Designing an antibody against a bacterial TfoX/Sxy family protein

This site on a bacterial TfoX/Sxy family protein poses a mixed chemical problem. Methionine and phenylalanine side chains offer greasy surface, glycine-rich loops expose polar backbone, and charged residues lie close by. An antibody Fv has to cover the nonpolar parts without stripping water from polar groups it cannot satisfy.

Target sequence: MGDAGARYSDEVGVFADELLDTFAPLGEVTWKKMFGGAGVFVDGSMFGLIDTEAKLHLKADDSNREQFETAGGVKHGRMPYYSVPSEVLEDDDKLLSWAKTSAEIATG

Starting Fv: VH: EVQLVESGGGLVQPGGSLRLSCATSGFTFSKSWMSWVRQAPGKGLVWIGEVNPNGSSTNYTPSLKDQFTISRDNAKNTLYLQMNSLRAEDTAVYYCTRMPYDFSSPGDDSRDYWGQGTLVTVSS VL: DIQMTQSPSSLSASVGDRVTITCRASQDIAIFLNWYQQKPGKAPKLLIYYADSLESGVPSRFSGSGSGTDFTFTISSLQPEDIATYYCQQLWDIPYTFGQGTKLEIK

The predicted pose of the binder on its target:
């Protein structure tokens, strides 16, 4: 249960809570603290991650990888998650559109 | 180039204590979650516990919590396992590990690393 | 604690065979499951991470699939050097438990 005491005062937790609101149209969106960062889930499937510097990454495959790379997104190590550029983060409609594709990849 | 070298194993009597060390090089130790895993002879792998990068937080398999203490010294790139009140069932190879998928390393290094292990034998 | 149950506990197969090992979690762990290979006298080696992603340098005959509670590890064409014990490990919640292992032998 997402109790008020479970919300975090740190930068990662604050950002994760904001993302839950932005991504609500995608389905049941939750997050879980993992290894100092957070995993972001829709209907139990991980479609995003937040690193320890509070930078959002979204899941990519061949269908959307170029979109990230063209906009300057960088793969998070070996994981199929790419950083989201600031211009996308600042535009909720664009961010939701990119996240919808990542959610479809994660749930397919 | 990455090295994790465990030391401090050996023969100890029941009820005794040992401190294991794991010297590391070739990766950013101070930004890594580090773990200990053990394996009794002929048996499976058992996760003992972990410590976060700055050493402020530890987690343990509950049945081992009162017996084992994990710590680290980032200045020496060294992980430690303090083992107390040892019993025969604690006889095992003890592995130092860096867990994969460490979100604290946003760059290019999120793979696992394992040492070759150090044997602890608890016997009279 | 999340219990991880591997099947089978041991397996004998011929070179060239398709080998399948399963791992079942006692609760939903999403995709947070790794597969390891351990050869006698050696440390474990990661093969598959996050259920289906192949670790760098691992031959393509190895693969993984699944999510939730049921996971499968496959060797598409068994090679002599694949003799080992295989373990799954969940990374969803502490303690990060391993399966009991599957010992693979060549006939």

All structures and outcomes here are computed, and none has been tested by experiment. Numbering is sequential along each chain. Antibody residues are marked heavy-chain or light-chain, and unmarked residues belong to the target. Each candidate is made from and compared with the reference, the best design so far, and its mutations carry forward only if it becomes the new reference.

What does light-chain D93T do, given that this CDR-L3 aspartate forms a salt bridge with Lys32?

Prediction: Affinity is lower, and no reliable pose emerges. Threonine has no charge to pair with the lysine, which suggests that the salt bridge helps hold the complex.

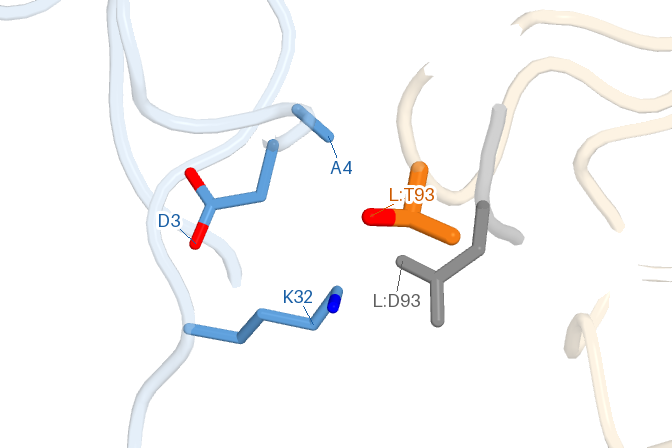
Light-chain D93T near target Lys32, with the old side chain gray, the new one orange and target residues blue. Only one of the repeated predictions is pictured each time, with dashes for its possible hydrogen bonds; only those that persist from model to model count as bonds in the text.

How does heavy-chain F103L + S110T with light-chain Y49V + Y96F fare? In CDR-H3, heavy-chain Phe103 lies against Met34, Phe35, Gly37, Ala38, Leu49 and Met79, and shares a backbone hydrogen bond with Thr52. Heavy-chain Ser110 grazes Gly77 and Arg78, light-chain Tyr49 hydrogen-bonds to the Arg78 backbone, and light-chain Tyr96 brushes Phe35.

Prediction: This candidate has lower affinity and an uncertain pose. Leucine may fit the ring's hydrophobic pocket poorly, but the other mutations could contribute.

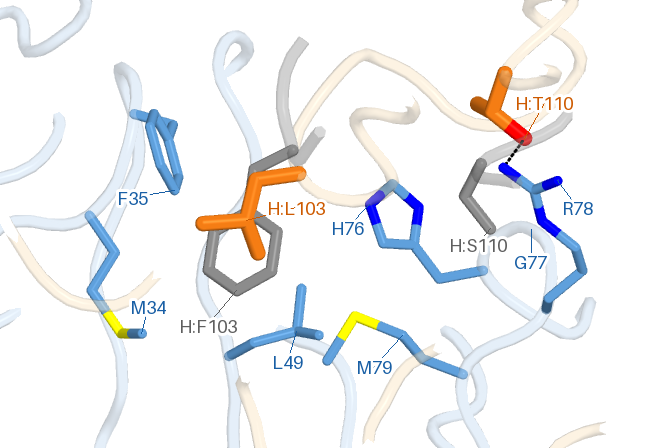
Heavy-chain F103L + S110T with target Met34, Phe35, Leu49 and Arg78.

What about heavy-chain F103G + P106E, which changes the same ring and a proline lightly touching Asp51, His76 and Gly77?

Prediction: Affinity is much lower, with no dependable pose. Glycine would leave the pocket empty, and both mutations probably loosen the loop.

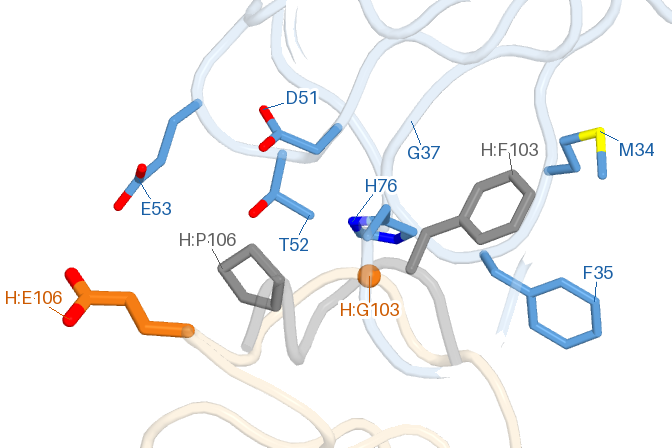
Heavy-chain F103G + P106E with target Phe35, Asp51 and His76.

Heavy-chain Asp102 skims Phe35 and His76, while heavy-chain Asp108 skims Gly77. What follows from D102V + D108H?

Prediction: The pair gives lower affinity and no trustworthy pose. Such faint contacts do not explain the loss.

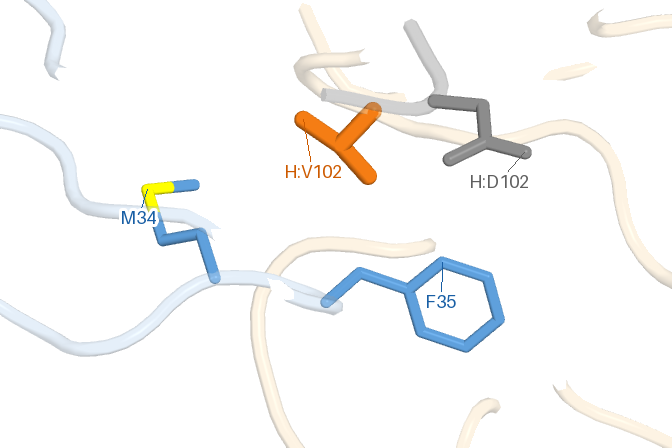
Heavy-chain D102V with target Met34 and Phe35.

What happens with heavy-chain S105P, at a CDR-H3 serine that just reaches His76?

Prediction: Affinity is higher, and this becomes the reference. The proline rests against Glu53, and heavy-chain Ser104 gains a backbone hydrogen bond to His76. Proline restricts the backbone, so it may hold the loop in a shape that suits the site.

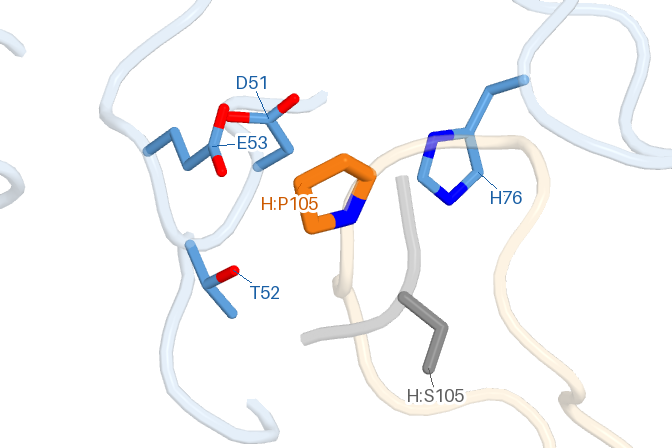
Heavy-chain S105P with target Asp51, Glu53 and His76.

How does heavy-chain W33Y + N54D with light-chain S53F + L91I compare? Heavy-chain Trp33 and light-chain Leu91 both lean on Phe35, while the other two positions have no lasting contact.

Prediction: Higher affinity makes this the new reference. Heavy-chain Tyr33 keeps the Phe35 contact and hydrogen-bonds to the Gly36 backbone. Light-chain Phe53 covers Met79 and Pro80, light-chain Ile91 stays on Phe35, and heavy-chain Asp54 remains uninvolved. The hydrogen bond and added nonpolar cover plausibly help, though no mutation can be credited alone.

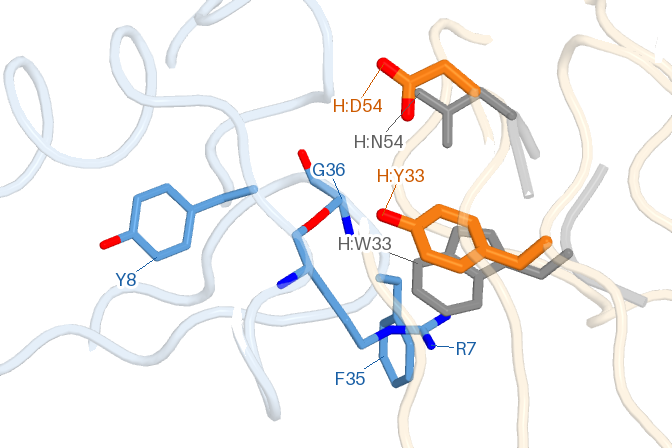
Heavy-chain W33Y + N54D with target Phe35 and Gly36.

Heavy-chain Asp102 now sits against Phe35, and heavy-chain Ser104 has its backbone bond to His76. What does D102T + S104Q bring?

Prediction: Affinity is higher, and the reference takes both mutations. The threonine stays on Phe35, while the glutamine keeps the His76 bond and adds contact with Thr52. A neutral neighbour may suit the aromatic ring better than a carboxylate, and the longer glutamine may help too.

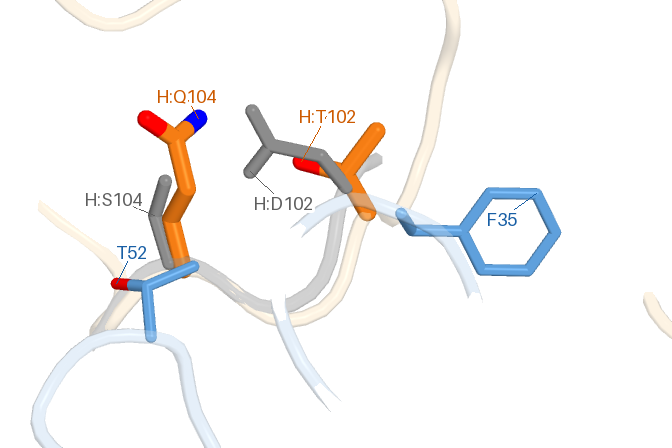
Heavy-chain D102T + S104Q with target Phe35 and Thr52.

What of heavy-chain T102Q with light-chain I31H, where the threonine touches Phe35 and the isoleucine has no steady partner?

Prediction: The result is lower affinity. The glutamine meets Met79 and makes a backbone hydrogen bond with His76, while the histidine finds no partner. Heavy-chain Met99, Gln104 and Pro105 lose contact with Phe35, Thr52 and Asp51 respectively, so the new contacts may cost CDR-H3 its fit.

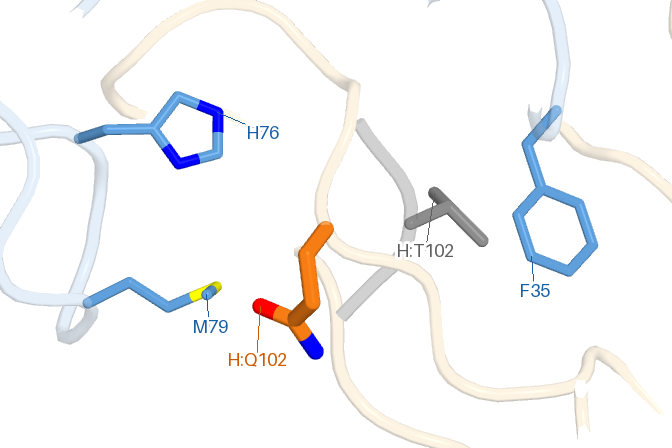
Heavy-chain T102Q with target Phe35, His76 and Met79.

How does heavy-chain P53R fare, at a CDR-H2 position with no regular target contact?

Prediction: Affinity is much lower. The arginine also lacks a partner. Heavy-chain Phe103 gains Gly39 and heavy-chain Pro106 loses His76, small changes that hardly explain the drop. The original proline may support the antibody's own loop shape.

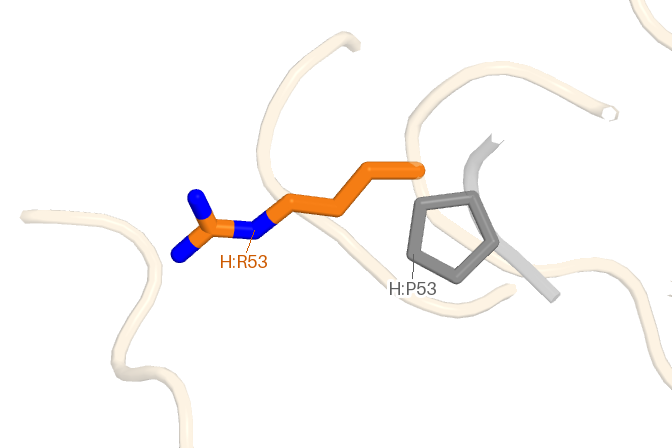
Heavy-chain P53R, with no target residue near enough to draw.

What comes of heavy-chain D109R with light-chain F32M + F53Q + Y96V? Heavy-chain Asp109 stands clear of the target. Light-chain Phe32 contacts Met34, Phe35, Phe41 and Met46, light-chain Phe53 covers Pro80, and light-chain Tyr96 brushes Phe35.

Prediction: Much lower affinity accompanies a shifted pose. Light-chain Met32 meets Met79 instead, light-chain Gln53 only grazes Arg78, and light-chain Val96 touches Phe35. The arginine finds no partner, and several CDR-H3 contacts disappear. Removing aromatic cover is a likely contributor.

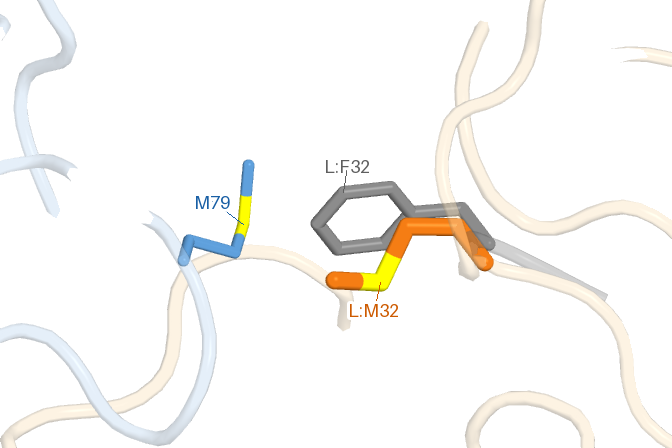
Light-chain F32M near target Met79, with the two designs superposed.

Heavy-chain Pro106 now rests on His76 and Gly77. What does P106N do?

Prediction: Affinity is about the same, so the reference stays. Asparagine only skims those residues, and heavy-chain Pro105 loses Asp51. These edge contacts apparently contribute little.

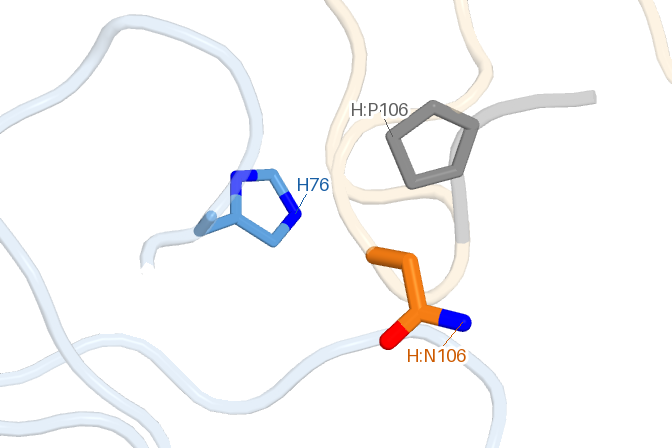
Heavy-chain P106N near target His76, with the two designs superposed.

What about heavy-chain F103N with light-chain A30G + W92D + D93L? Heavy-chain Phe103 fills its pocket, now including Met46. Light-chain Ala30 grazes Phe41 and Gly44, light-chain Trp92 lies against Lys32, Met34 and Phe41, and light-chain Asp93 pairs with Lys32.

Prediction: This set gives much lower affinity and no credible pose. Two large rings become small polar groups facing greasy surface, and the original salt bridge goes, so several causes are plausible.

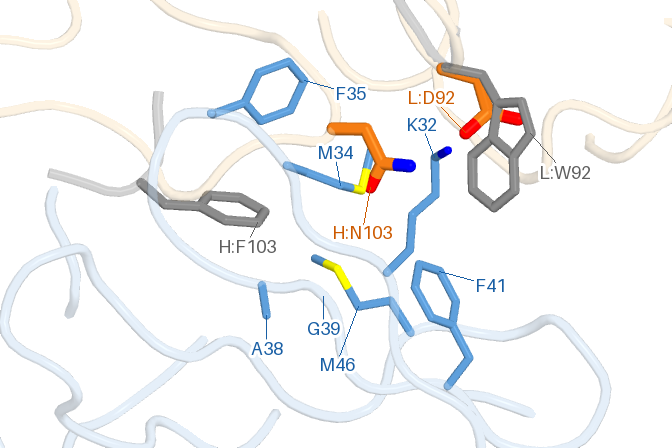
Heavy-chain F103N and light-chain W92D with target Lys32, Met34, Phe35 and Phe41, the two designs superposed.

How does light-chain A30D + Y96F compare, when the alanine only skims Phe41 and Gly44 and the tyrosine only skims Phe35?

Prediction: Affinity is much lower. The pose moves, with the aspartate forming a salt bridge to Lys59 and a hydrogen bond to Tyr81, and the phenylalanine touching Phe35. Light-chain Phe32 trades Met34 for Met79, and CDR-H3 contacts with Asp51 and Thr52 are lost. The new polar bonds seem not to repay the rearrangement.

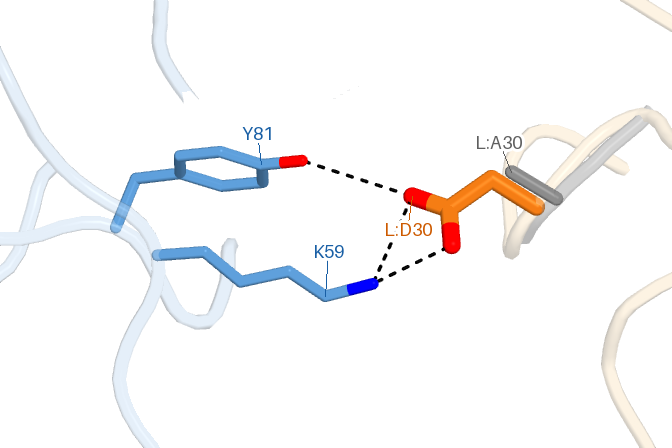
Light-chain A30D with target Lys59 and Tyr81, the two designs superposed.

What follows from heavy-chain Y33L + F103Y with light-chain I91F + Y96V? All four residues touch Phe35, light-chain Tyr96 only faintly. Heavy-chain Tyr33 also bonds to Gly36, and heavy-chain Phe103 occupies the pocket.

Prediction: The candidate has much lower affinity and an unresolved pose. Leucine cannot supply the hydroxyl bond to Gly36, and reshaping so many neighbours of Phe35 probably spoils their fit.

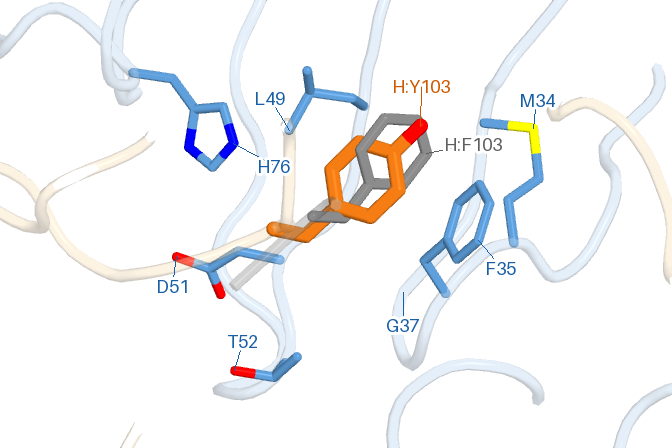
Heavy-chain F103Y with target Met34, Phe35, Leu49 and Thr52.

What happens when heavy-chain P53R + T102Q changes the noncontacting proline and the threonine on Phe35 together?

Prediction: Affinity is lower. The arginine now touches and hydrogen-bonds to Thr52, while the glutamine merely grazes His76. Heavy-chain Phe103 and light-chain Phe32 lose Phe35, and heavy-chain Gln104 loses Thr52. These losses may outweigh the new bond and a few contacts gained elsewhere.

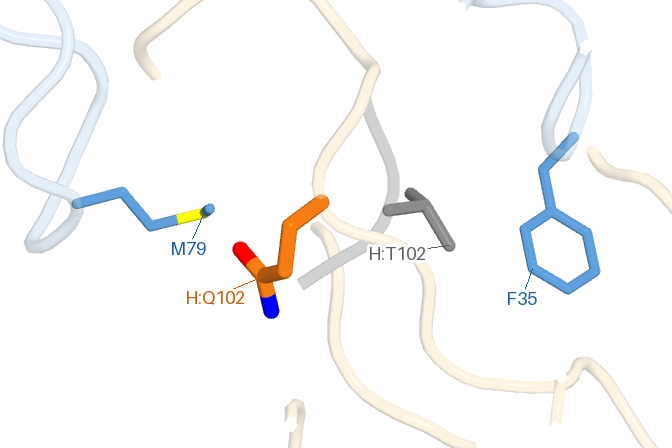
Heavy-chain T102Q with target Phe35 and Met79.

How does heavy-chain F103Y + Q104S + P106E with light-chain I91L fare? The heavy-chain residues contact the pocket, Thr52 and His76, and His76 and Gly77 respectively, while the isoleucine touches Phe35.

Prediction: Affinity comes out much lower. The tyrosine keeps the Thr52 backbone bond and most pocket contacts but misses Met46 and Met79. The serine makes only faint contact, the glutamate none, and the leucine stays on Phe35. Heavy-chain Met99 and Thr102 lose Phe35, though other residues gain it. A hydroxyl may sit poorly in this pocket, but its effect is not isolated.

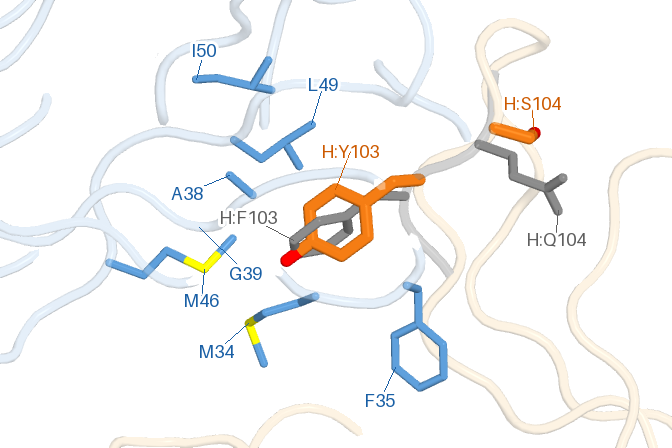
Heavy-chain F103Y + Q104S with target Met34, Phe35, Met46 and Leu49.

What does heavy-chain Y33D + P106R with light-chain S56G + I91E do? The tyrosine and isoleucine flank Phe35, with the tyrosine also bonding to Gly36. The proline rests on His76 and Gly77, and the serine brushes Arg78.

Prediction: Affinity is much lower, and the pose cannot be placed reliably. Two carboxylates beside Phe35 would probably be costly to bury.

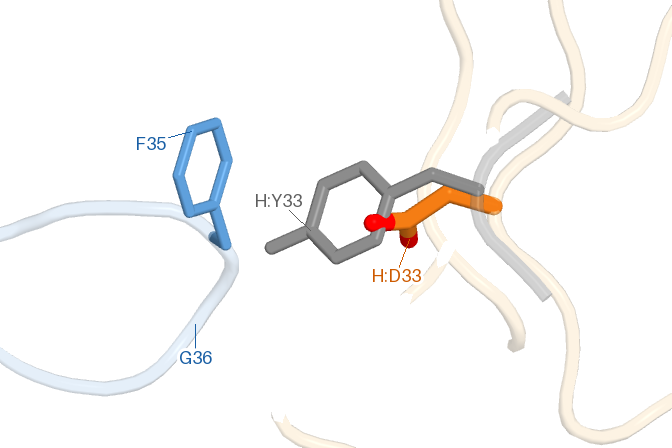
Heavy-chain Y33D with target Phe35 and Gly36, the two designs superposed.

The best design overall carries heavy-chain W33Y + N54D + D102T + S104Q + S105P and light-chain S53F + L91I. Its predicted affinity is much higher than that of the starting Fv, and its interface is modelled with confidence.

Final Fv: VH: EVQLVESGGGLVQPGGSLRLSCATSGFTFSKSYMSWVRQAPGKGLVWIGEVNPDGSSTNYTPSLKDQFTISRDNAKNTLYLQMNSLRAEDTAVYYCTRMPYTFQPPGDDSRDYWGQGTLVTVSS VL: DIQMTQSPSSLSASVGDRVTITCRASQDIAIFLNWYQQKPGKAPKLLIYYADFLESGVPSRFSGSGSGTDFTFTISSLQPEDIATYYCQQIWDIPYTFGQGTKLEIK

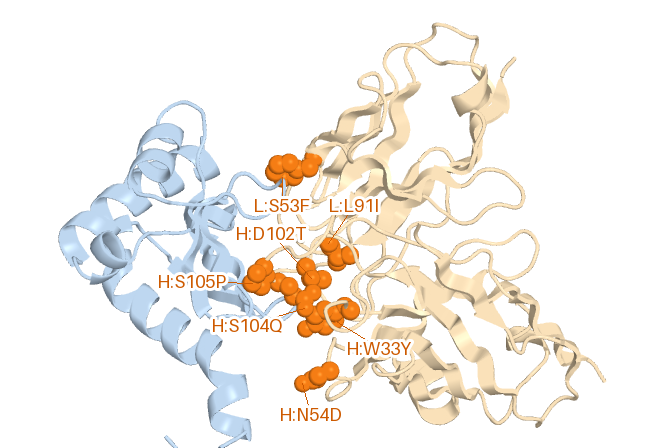
The whole final complex, with the target pale blue, the antibody pale orange and side chains that differ from the start as orange spheres.

The predictions favor a largely nonpolar enclosure around Phe35 and Met34. Heavy-chain Phe103 fills the central pocket, while light-chain Phe32 and Trp92 cover the patch extending to Phe41. Heavy-chain Tyr33, Met99 and Thr102 and light-chain Tyr50 and Ile91 surround Phe35, and light-chain Phe53 covers Pro80. Most of these assignments rest on contacts and combined mutations rather than single changes.

Around that core, they favor acidic side chains at light-chain 93 and 55 to meet Lys32 and Arg78, a tyrosine hydroxyl for the Gly36 backbone, and a CDR-H3 whose backbone bonds to Thr52 and His76. Proline suits heavy-chain 105 and 53, and glutamine fits heavy-chain 104, while heavy-chain 106 tolerates asparagine. The predictions argue against removing the core rings, placing charges beside Phe35, putting glutamine at heavy-chain 102, or gaining peripheral polar bonds at the expense of the central fit.